The target is a PAS domain-containing protein from Marinobacter.

Target sequence: MQLLQQKDFKALVDNHPRAIMLSTTEPRIAYVNRMFRAVTGYQADEVLGEAPSLLSSGMHSSEFYQAMWDSIDHQGRWEGLIWNRRKNGETYPQWLTIYPVEHDDRRFYAGVFMDVGDITAGDERLASLAYYDPLTELPNRSLF

Starting binder: MTMTVSEFLEELSKDVDDIEALDETLDELLSAMVSNGILTEEEAGEIQIEVRESYIEDIKERRRR

Predicted structure:
Amino acid sequence: MQLLQQKDFKALVDNHPRAIMLSTTEPRIAYVNRMFRAVTGYQADEVLGEAPSLLSSGMHSSEFYQAMWDSIDHQGRWEGLIWNRRKNGETYPQWLTIYPVEHDDRRFYAGVFMDVGDITAGDERLASLAYYDPLTELPNRSLF
Amino acid sequence: MTMTVSEFLEELSKDVDDIEALDETLDELLSAMVSNGILTEEEAGEIQIEVRESYIEDIKERRRR
């Protein structure tokens, strides 16, 4: 029996094209690439200027987002599995890395992610790691 | 421990297959940063050169191995 961890997911993601989103610190979506549009089902004009929380599934607790924010603030990034929602309403797992990025004092956030629903569908061990049942739907400081 | 723009783009470049794909990626991202007031056009141009040179050196290093 093989226990998969974040390192195993990272290796899988590094071999696949990635969706990219840039966000202002407000936050507002400032840019999305082609793979973002393919994964989420949104066109750029539907999301530019919107809060990134529009992508939220509502499945994650406020504690989940607090831990994410703490990691961004203290470690300079967050990386992990998150459940989001496509335009068509389907929830799906994505492997997401969030970077706070700056030039001088001008900051933004970058989200780089891959849809891992298809990857996990054929591997019972990966599916086990990808799916969990959060108890609360009230995110507090969600960036995604 | 916030990344610089150059560091972020260099990190992304690791997943880019060739120089043409890199140039497209850099053009899109740097243009968006200029449009949103993160960079000036001059800063974007400087960063593009820096990241492109780093990518080329990475490719050369791989071929020497």

All structures and binding changes described here are computer predictions, not experimental observations.

## Variant 1: positions 39 and 43

Binder Leu39 goes to Phe and Glu43 to Asp. Both touch the target's His103, and Glu43 also forms a salt bridge with its Arg106. The predicted verdict is a large loss, with no reliable binding pose. The ring may be too bulky, or Asp too short to reach its partners.

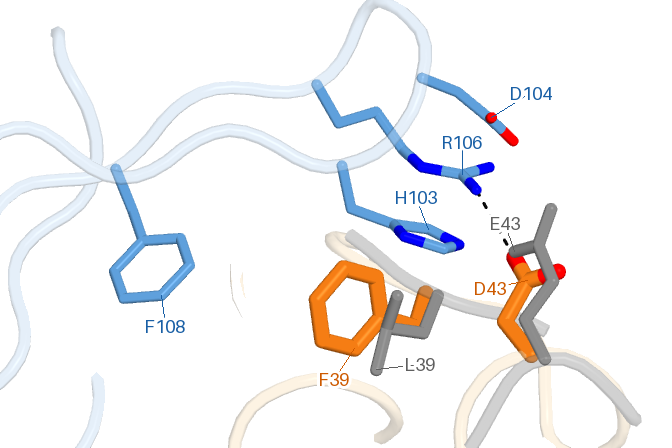
Leu39 to Phe and Glu43 to Asp near target His103 and Arg106, with old side chains gray, new ones orange and target residues blue. Dashes in these pictures mark polar contacts in a single prediction; the description keeps to bonds found in a majority of the models.

## Variant 2: positions 5 and 38

The changes are Val5 to Trp and Ile38 to Gln. Both original residues rest against target Phe108, and Val5 also meets Val101. The model says this greatly weakens the interface, and it cannot settle on a pose. Trp may crowd this greasy patch, while polar Gln may cover it poorly.

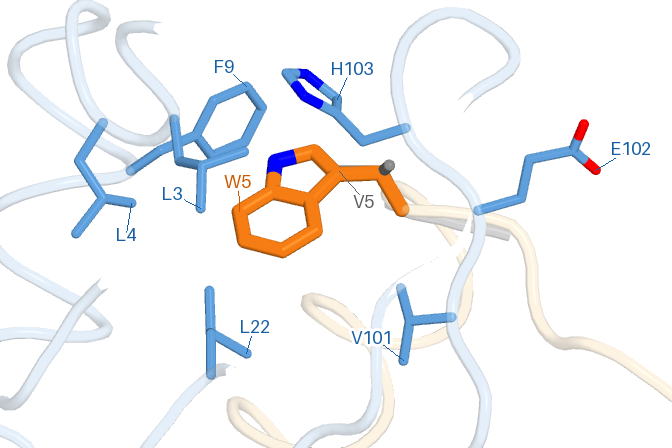
Val5 to Trp, with target Val101, Glu102 and His103.

## Variant 3: positions 1 and 36

Met1 goes to Gly and Asn36 to Phe. Met1 only grazes target Gln75 and Gly76, as Asn36 does Thr24 and Ala30. The model's call: better binding. Phe36 lies against target Leu22, Ala30 and Phe108, while Gly1 stays peripheral. Burying that hydrophobic surface probably helps, though the changes are not tested separately. Both carry forward into the parent, the design that new variants build on and are compared with.

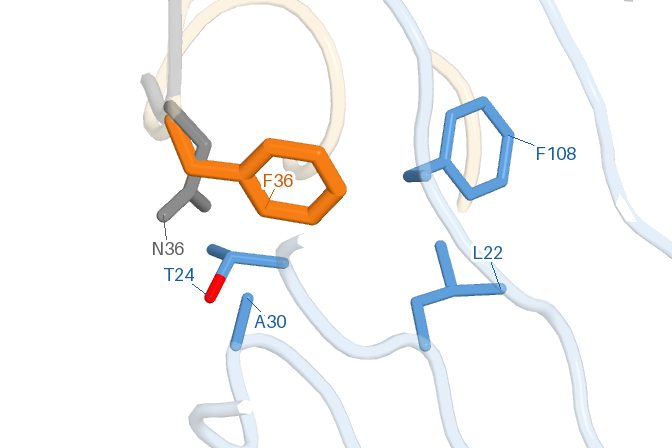
Asn36 to Phe, with target Leu22, Thr24, Ala30 and Phe108.

## Variant 4: positions 1 and 39

Gly1, which brushes target Gly76, goes to Ala, and Leu39, beside target His103, goes to Ile. This variant is predicted to bind less strongly than the parent. Ile39 still meets His103 and Ala1 hardly engages, so the contacts don't explain the drop. The parent stays.

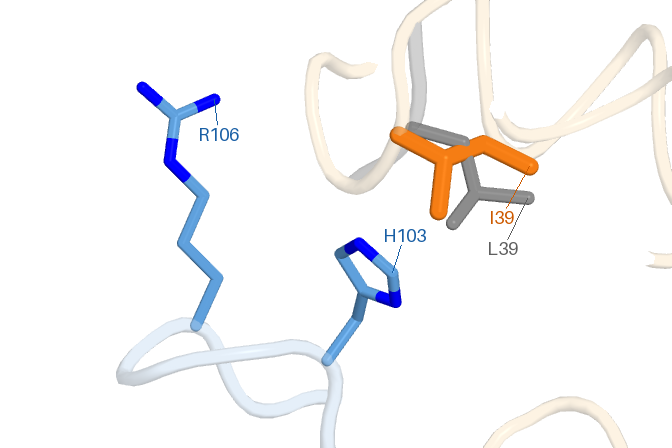
Leu39 to Ile, with target His103 and Arg106.

## Variant 5: positions 27 and 36

Asp27, which has no lasting target contact, goes to Glu. Phe36, which covers target Leu22, Ala30 and Phe108, goes to Ala. With these in place, modelled binding is weaker than the parent's. Neither new residue holds onto the target, and binder Leu29 loses target Ile20. Uncovering the patch beneath the ring is the likeliest cause.

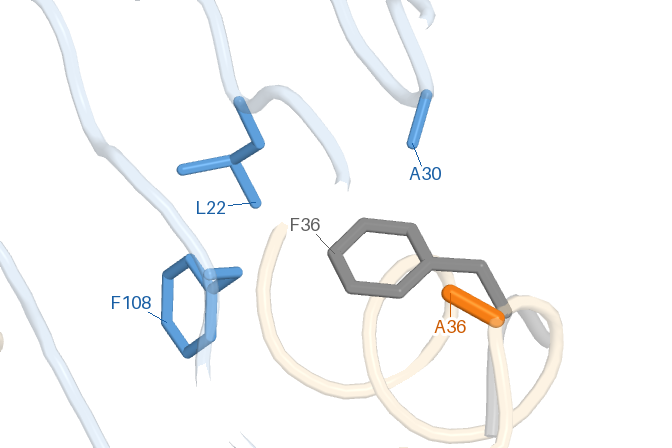
Phe36 to Ala, with target Leu22, Ala30 and Phe108.

## Variant 6: positions 5 and 15

Val5 goes to Leu and Asp15 to Ala. Val5 touches target Val101 and Phe108, and Asp15 pairs with target Arg18. What this does, basically, is slash predicted binding, leaving no trustworthy pose. As with Trp earlier, position 5 may lack room for a larger residue, but removing the salt bridge could also matter.

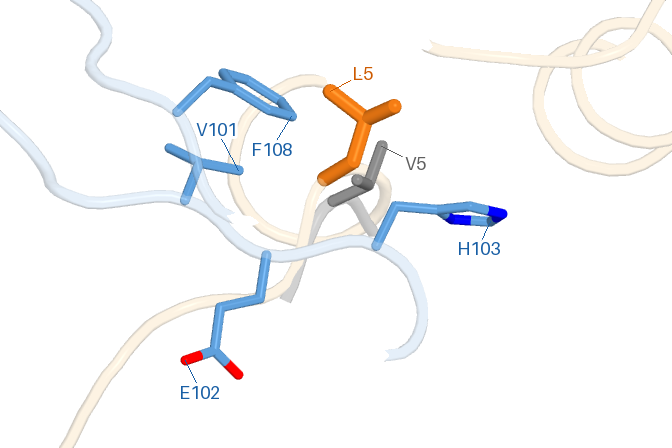
Val5 to Leu, with target Val101, His103 and Phe108.

## Variant 7: positions 11 and 38

Glu11, against target Tyr99, goes to Tyr. Ile38, against target Arg106 and Phe108, goes to Leu. The computed verdict is a large loss. Locally things look fine: Tyr11 hydrogen-bonds to target Arg18 and Tyr99, and Leu38 keeps the old contacts. But binder Leu12 and Leu29 lose target Val112 and Ile20, respectively, hinting at a poorer overall fit.

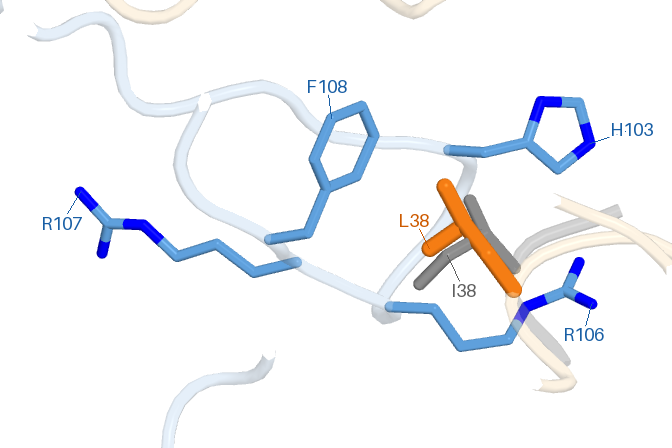
Ile38 to Leu, with target Arg106 and Phe108.

## Variant 8: positions 11 and 47

Here Glu11 goes to Asn and Ile47 to Val. Glu11 leans on target Tyr99, while Ile47 just skims His103. The model says the interface weakens. Asn11 has no steady partner, and Val47 remains marginal. Hydrogen bonds from binder Met3 to target Pro100 and from binder Glu43 to target His103 also vanish, which may contribute.

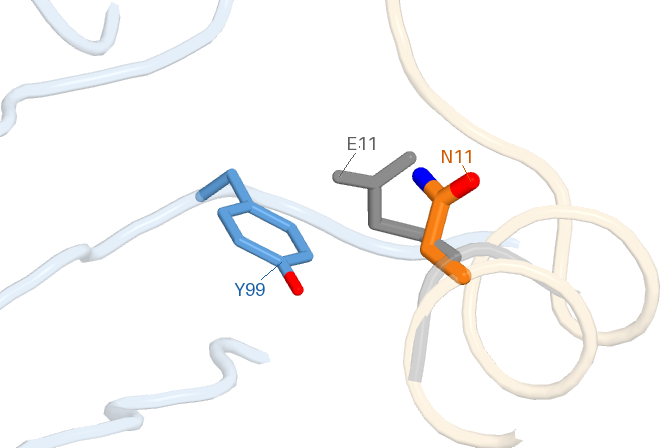
Glu11 to Asn, with target Tyr99.

## Variant 9: positions 38 and 39

Ile38 goes to Leu and Leu39 to Ala. These loop residues cover target Arg106, Phe108 and His103, and the backbone of Ile38 hydrogen-bonds to Arg106. The model's call: much worse. That bond disappears, Ala39 scarcely reaches the target, and binder Phe36 loses target Leu22. The binder seems to shift as the loop's grip loosens.

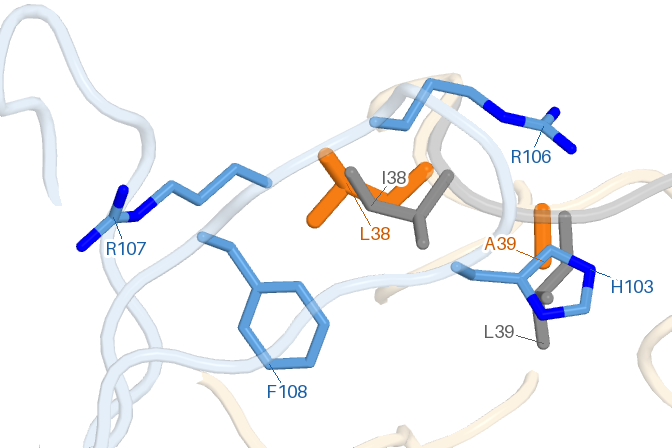
Ile38 to Leu and Leu39 to Ala, with target His103, Arg106 and Phe108.

## Variant 10: positions 11 and 15

Glu11, beside target Tyr99, goes to Lys, and Asp15, paired with target Arg18, goes to Pro. The variant is expected to bind far less strongly than the parent. Lys11 keeps Tyr99, but Pro15 only grazes target His16. Proline may distort the first helix, and trading away negative charge near Arg18 could add to the cost.

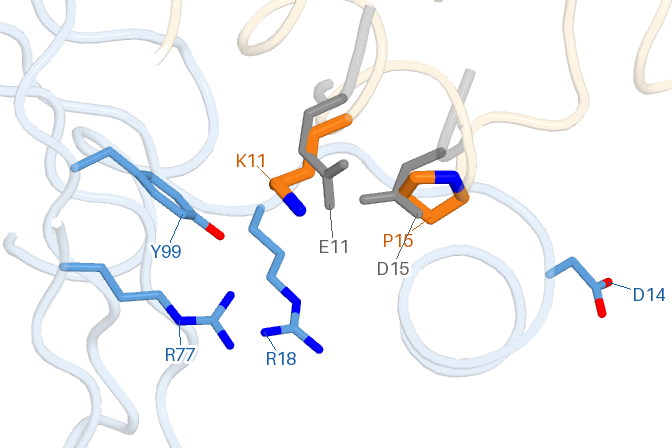
Glu11 to Lys and Asp15 to Pro, with target Arg18 and Tyr99.

## Variant 11: positions 2 and 25

Thr2, lying along target Pro100, Val101 and Glu102, goes to Ala. Thr25, with no regular target contact, goes to Phe. With these in place, predicted binding is stronger than the parent's. Ala2 keeps the same neighbors, Phe25 reaches target Asn15, His16 and Ile20, and binder Glu28 gains a hydrogen bond to Asn15. The newly covered surface plausibly outweighs contacts lost by binder Val5, Phe8 and Glu11, though neither change is isolated. This becomes the parent.

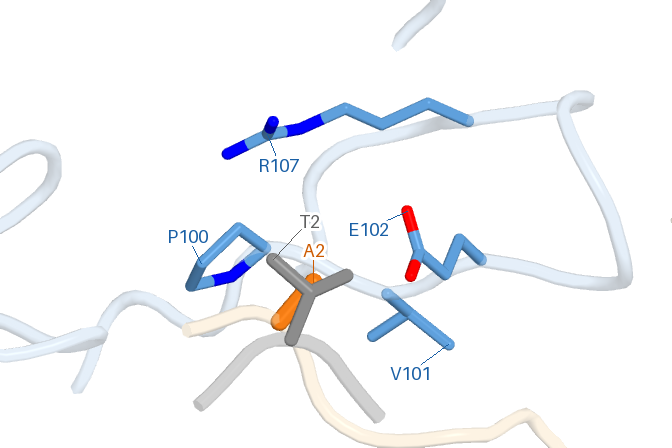
Thr2 to Ala, with target Pro100, Val101 and Glu102.

## Variant 12: positions 12 and 39

Leu12 goes to Lys and Leu39 to Tyr. Leu12 sits on target Ile20 and Val112, and Leu39 on His103. In the model, this sharply reduces binding, and no dependable pose emerges. A charge on a hydrophobic patch is usually costly, and Tyr may fit the loop badly.

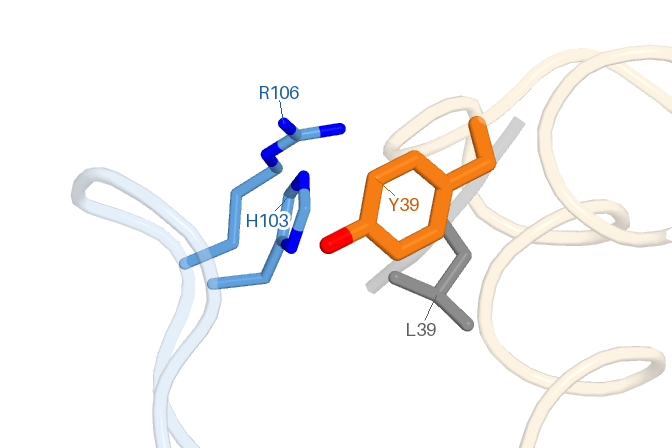
Leu39 to Tyr laid onto the parent's pose, with target His103 and Arg106.

## Variant 13: positions 36 and 43

Phe36, on target Leu22, Ala30 and Phe108, goes to Tyr. Glu43, bonded to target His103 and Arg106, goes to Lys. The predicted verdict is a heavy loss. Tyr36 touches Thr24 and Ala30 but leaves Leu22 and Phe108, perhaps to accommodate its hydroxyl. Lys43 still touches His103 but loses both the hydrogen bond and the salt bridge, and may repel Arg106.

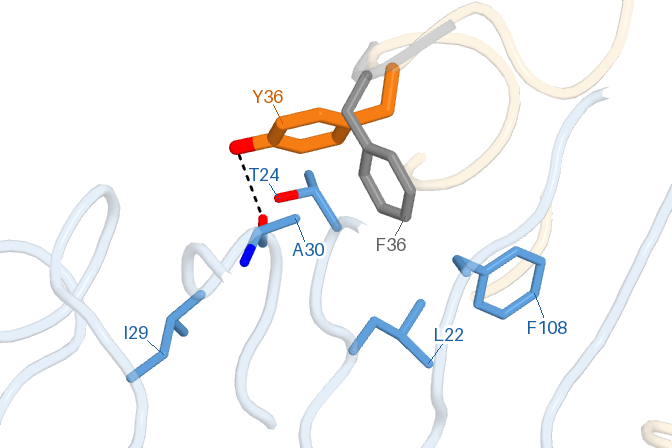
Phe36 to Tyr, with target Leu22, Thr24, Ala30 and Phe108.

## Variant 14: positions 24 and 39

Glu24, which just brushes target Asn15, goes to Asp, and Leu39, against target His103, goes to Tyr. The model says the interface is much weaker and finds no convincing pose. With the other change so mild, suspicion falls on Tyr39, echoing both earlier variants with a ring there.

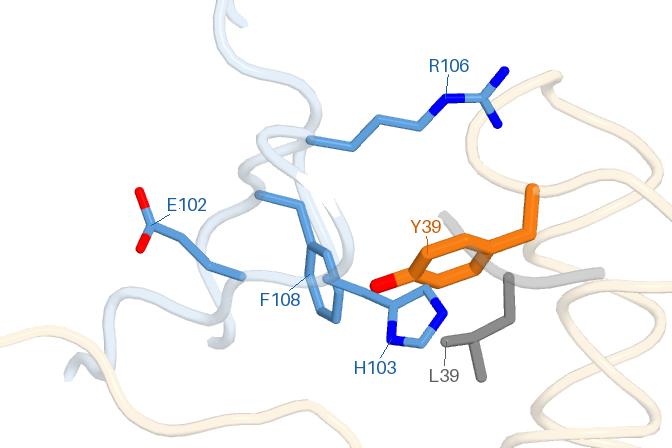
Leu39 to Tyr, with target His103, Arg106 and Phe108.

## Variant 15: positions 8 and 39

Phe8 goes to Tyr and Leu39 to Met. Phe8 nestles among target Leu22, Tyr99, Val101 and Ala110, while Leu39 meets His103. The computed call: far worse. Both replacements keep those neighbors, but binder Leu12 loses target His16 and Ile20. Burying a hydroxyl may displace the first helix, although Met39 could share the blame.

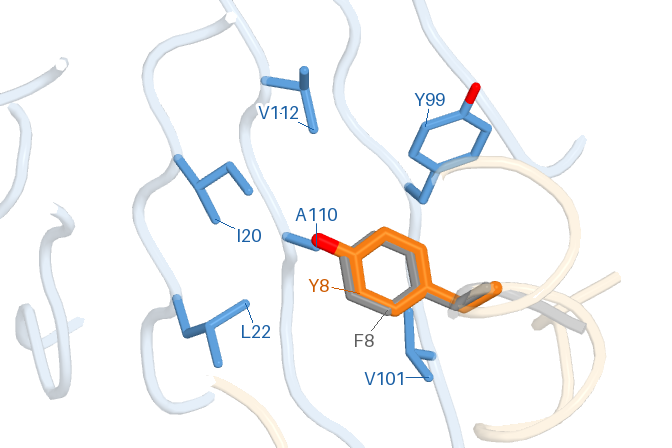
Phe8 to Tyr, with target Leu22, Tyr99, Val101 and Ala110.

## Variant 16: positions 1 and 25

Gly1, at the fringe near target Gly76, goes to Trp. Phe25, on target Asn15, His16 and Ile20, goes to Tyr. The variant is predicted to bind less strongly than the parent. Trp1 makes only glancing contacts, Tyr25 merely skims Ile20, and binder Glu28 loses its bond to Asn15. The hydroxyl probably keeps the ring from seating.

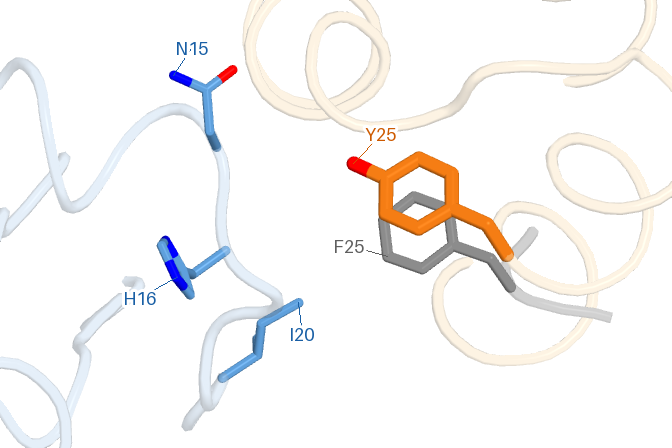
Phe25 to Tyr, with target Asn15, His16 and Ile20.

## Variant 17: positions 24 and 38

Glu24, in light contact with target Asn15, goes to Ala. Ile38, on target Arg106 and Phe108, goes to Lys. With these in place, modelled binding is far weaker. The binder adopts a different pose, with Ala24 on target Trp95 and Lys38 grazing Leu129 and Tyr132. A positive charge beside Arg106 may disfavor the original site.

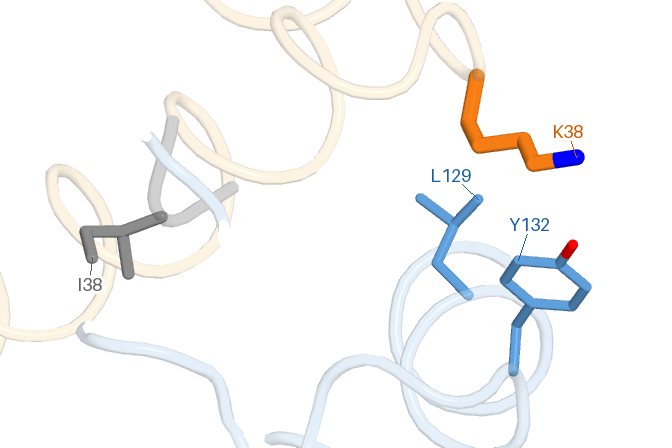
Ile38 to Lys, with the parent laid onto the new pose near target Leu129 and Tyr132.

## What this target wants

The best design is variant 11, which carries Met1 to Gly, Thr2 to Ala, Thr25 to Phe and Asn36 to Phe. It is predicted to bind far better than the starting binder, in a confidently modelled pose.

Final binder: GAMTVSEFLEELSKDVDDIEALDEFLDELLSAMVSFGILTEEEAGEIQIEVRESYIEDIKERRRR

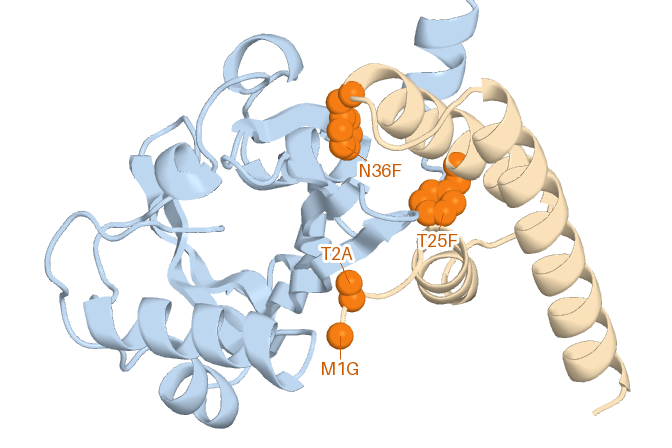
The final complex, target pale blue and binder pale orange, with side chains that differ from the start as orange spheres.

The predictions favor hydrophobic coverage of the target's strands. Binder Phe8, Leu12, Met33 and Phe36 together cover target Ile20, Leu22, Val101, Phe108, Ala110 and Val112, and Phe25 extends the footprint to Asn15 and His16. Binder Glu28, Leu29 and Ala32 surround target Tyr31.

At the edges, the model favors a compact Val5, whose backbone joins that of Met3 in hydrogen-bonding to the target's Pro100 to Glu102 stretch. It also favors Ile38, Leu39 and a long, acidic Glu43 facing target His103 and Arg106.

Changes always come in pairs, so individual blame is uncertain. Still, the predictions argue against Tyr in place of Phe at 8, 25 or 36, larger residues at 5, Lys at 12, 38 or 43, and replacing Glu11 or Asp15. Even conservative swaps at 38 and 39 appear only in variants predicted to be weaker. Both predicted gains come with a Phe placed where a small polar residue was hardly touching the target.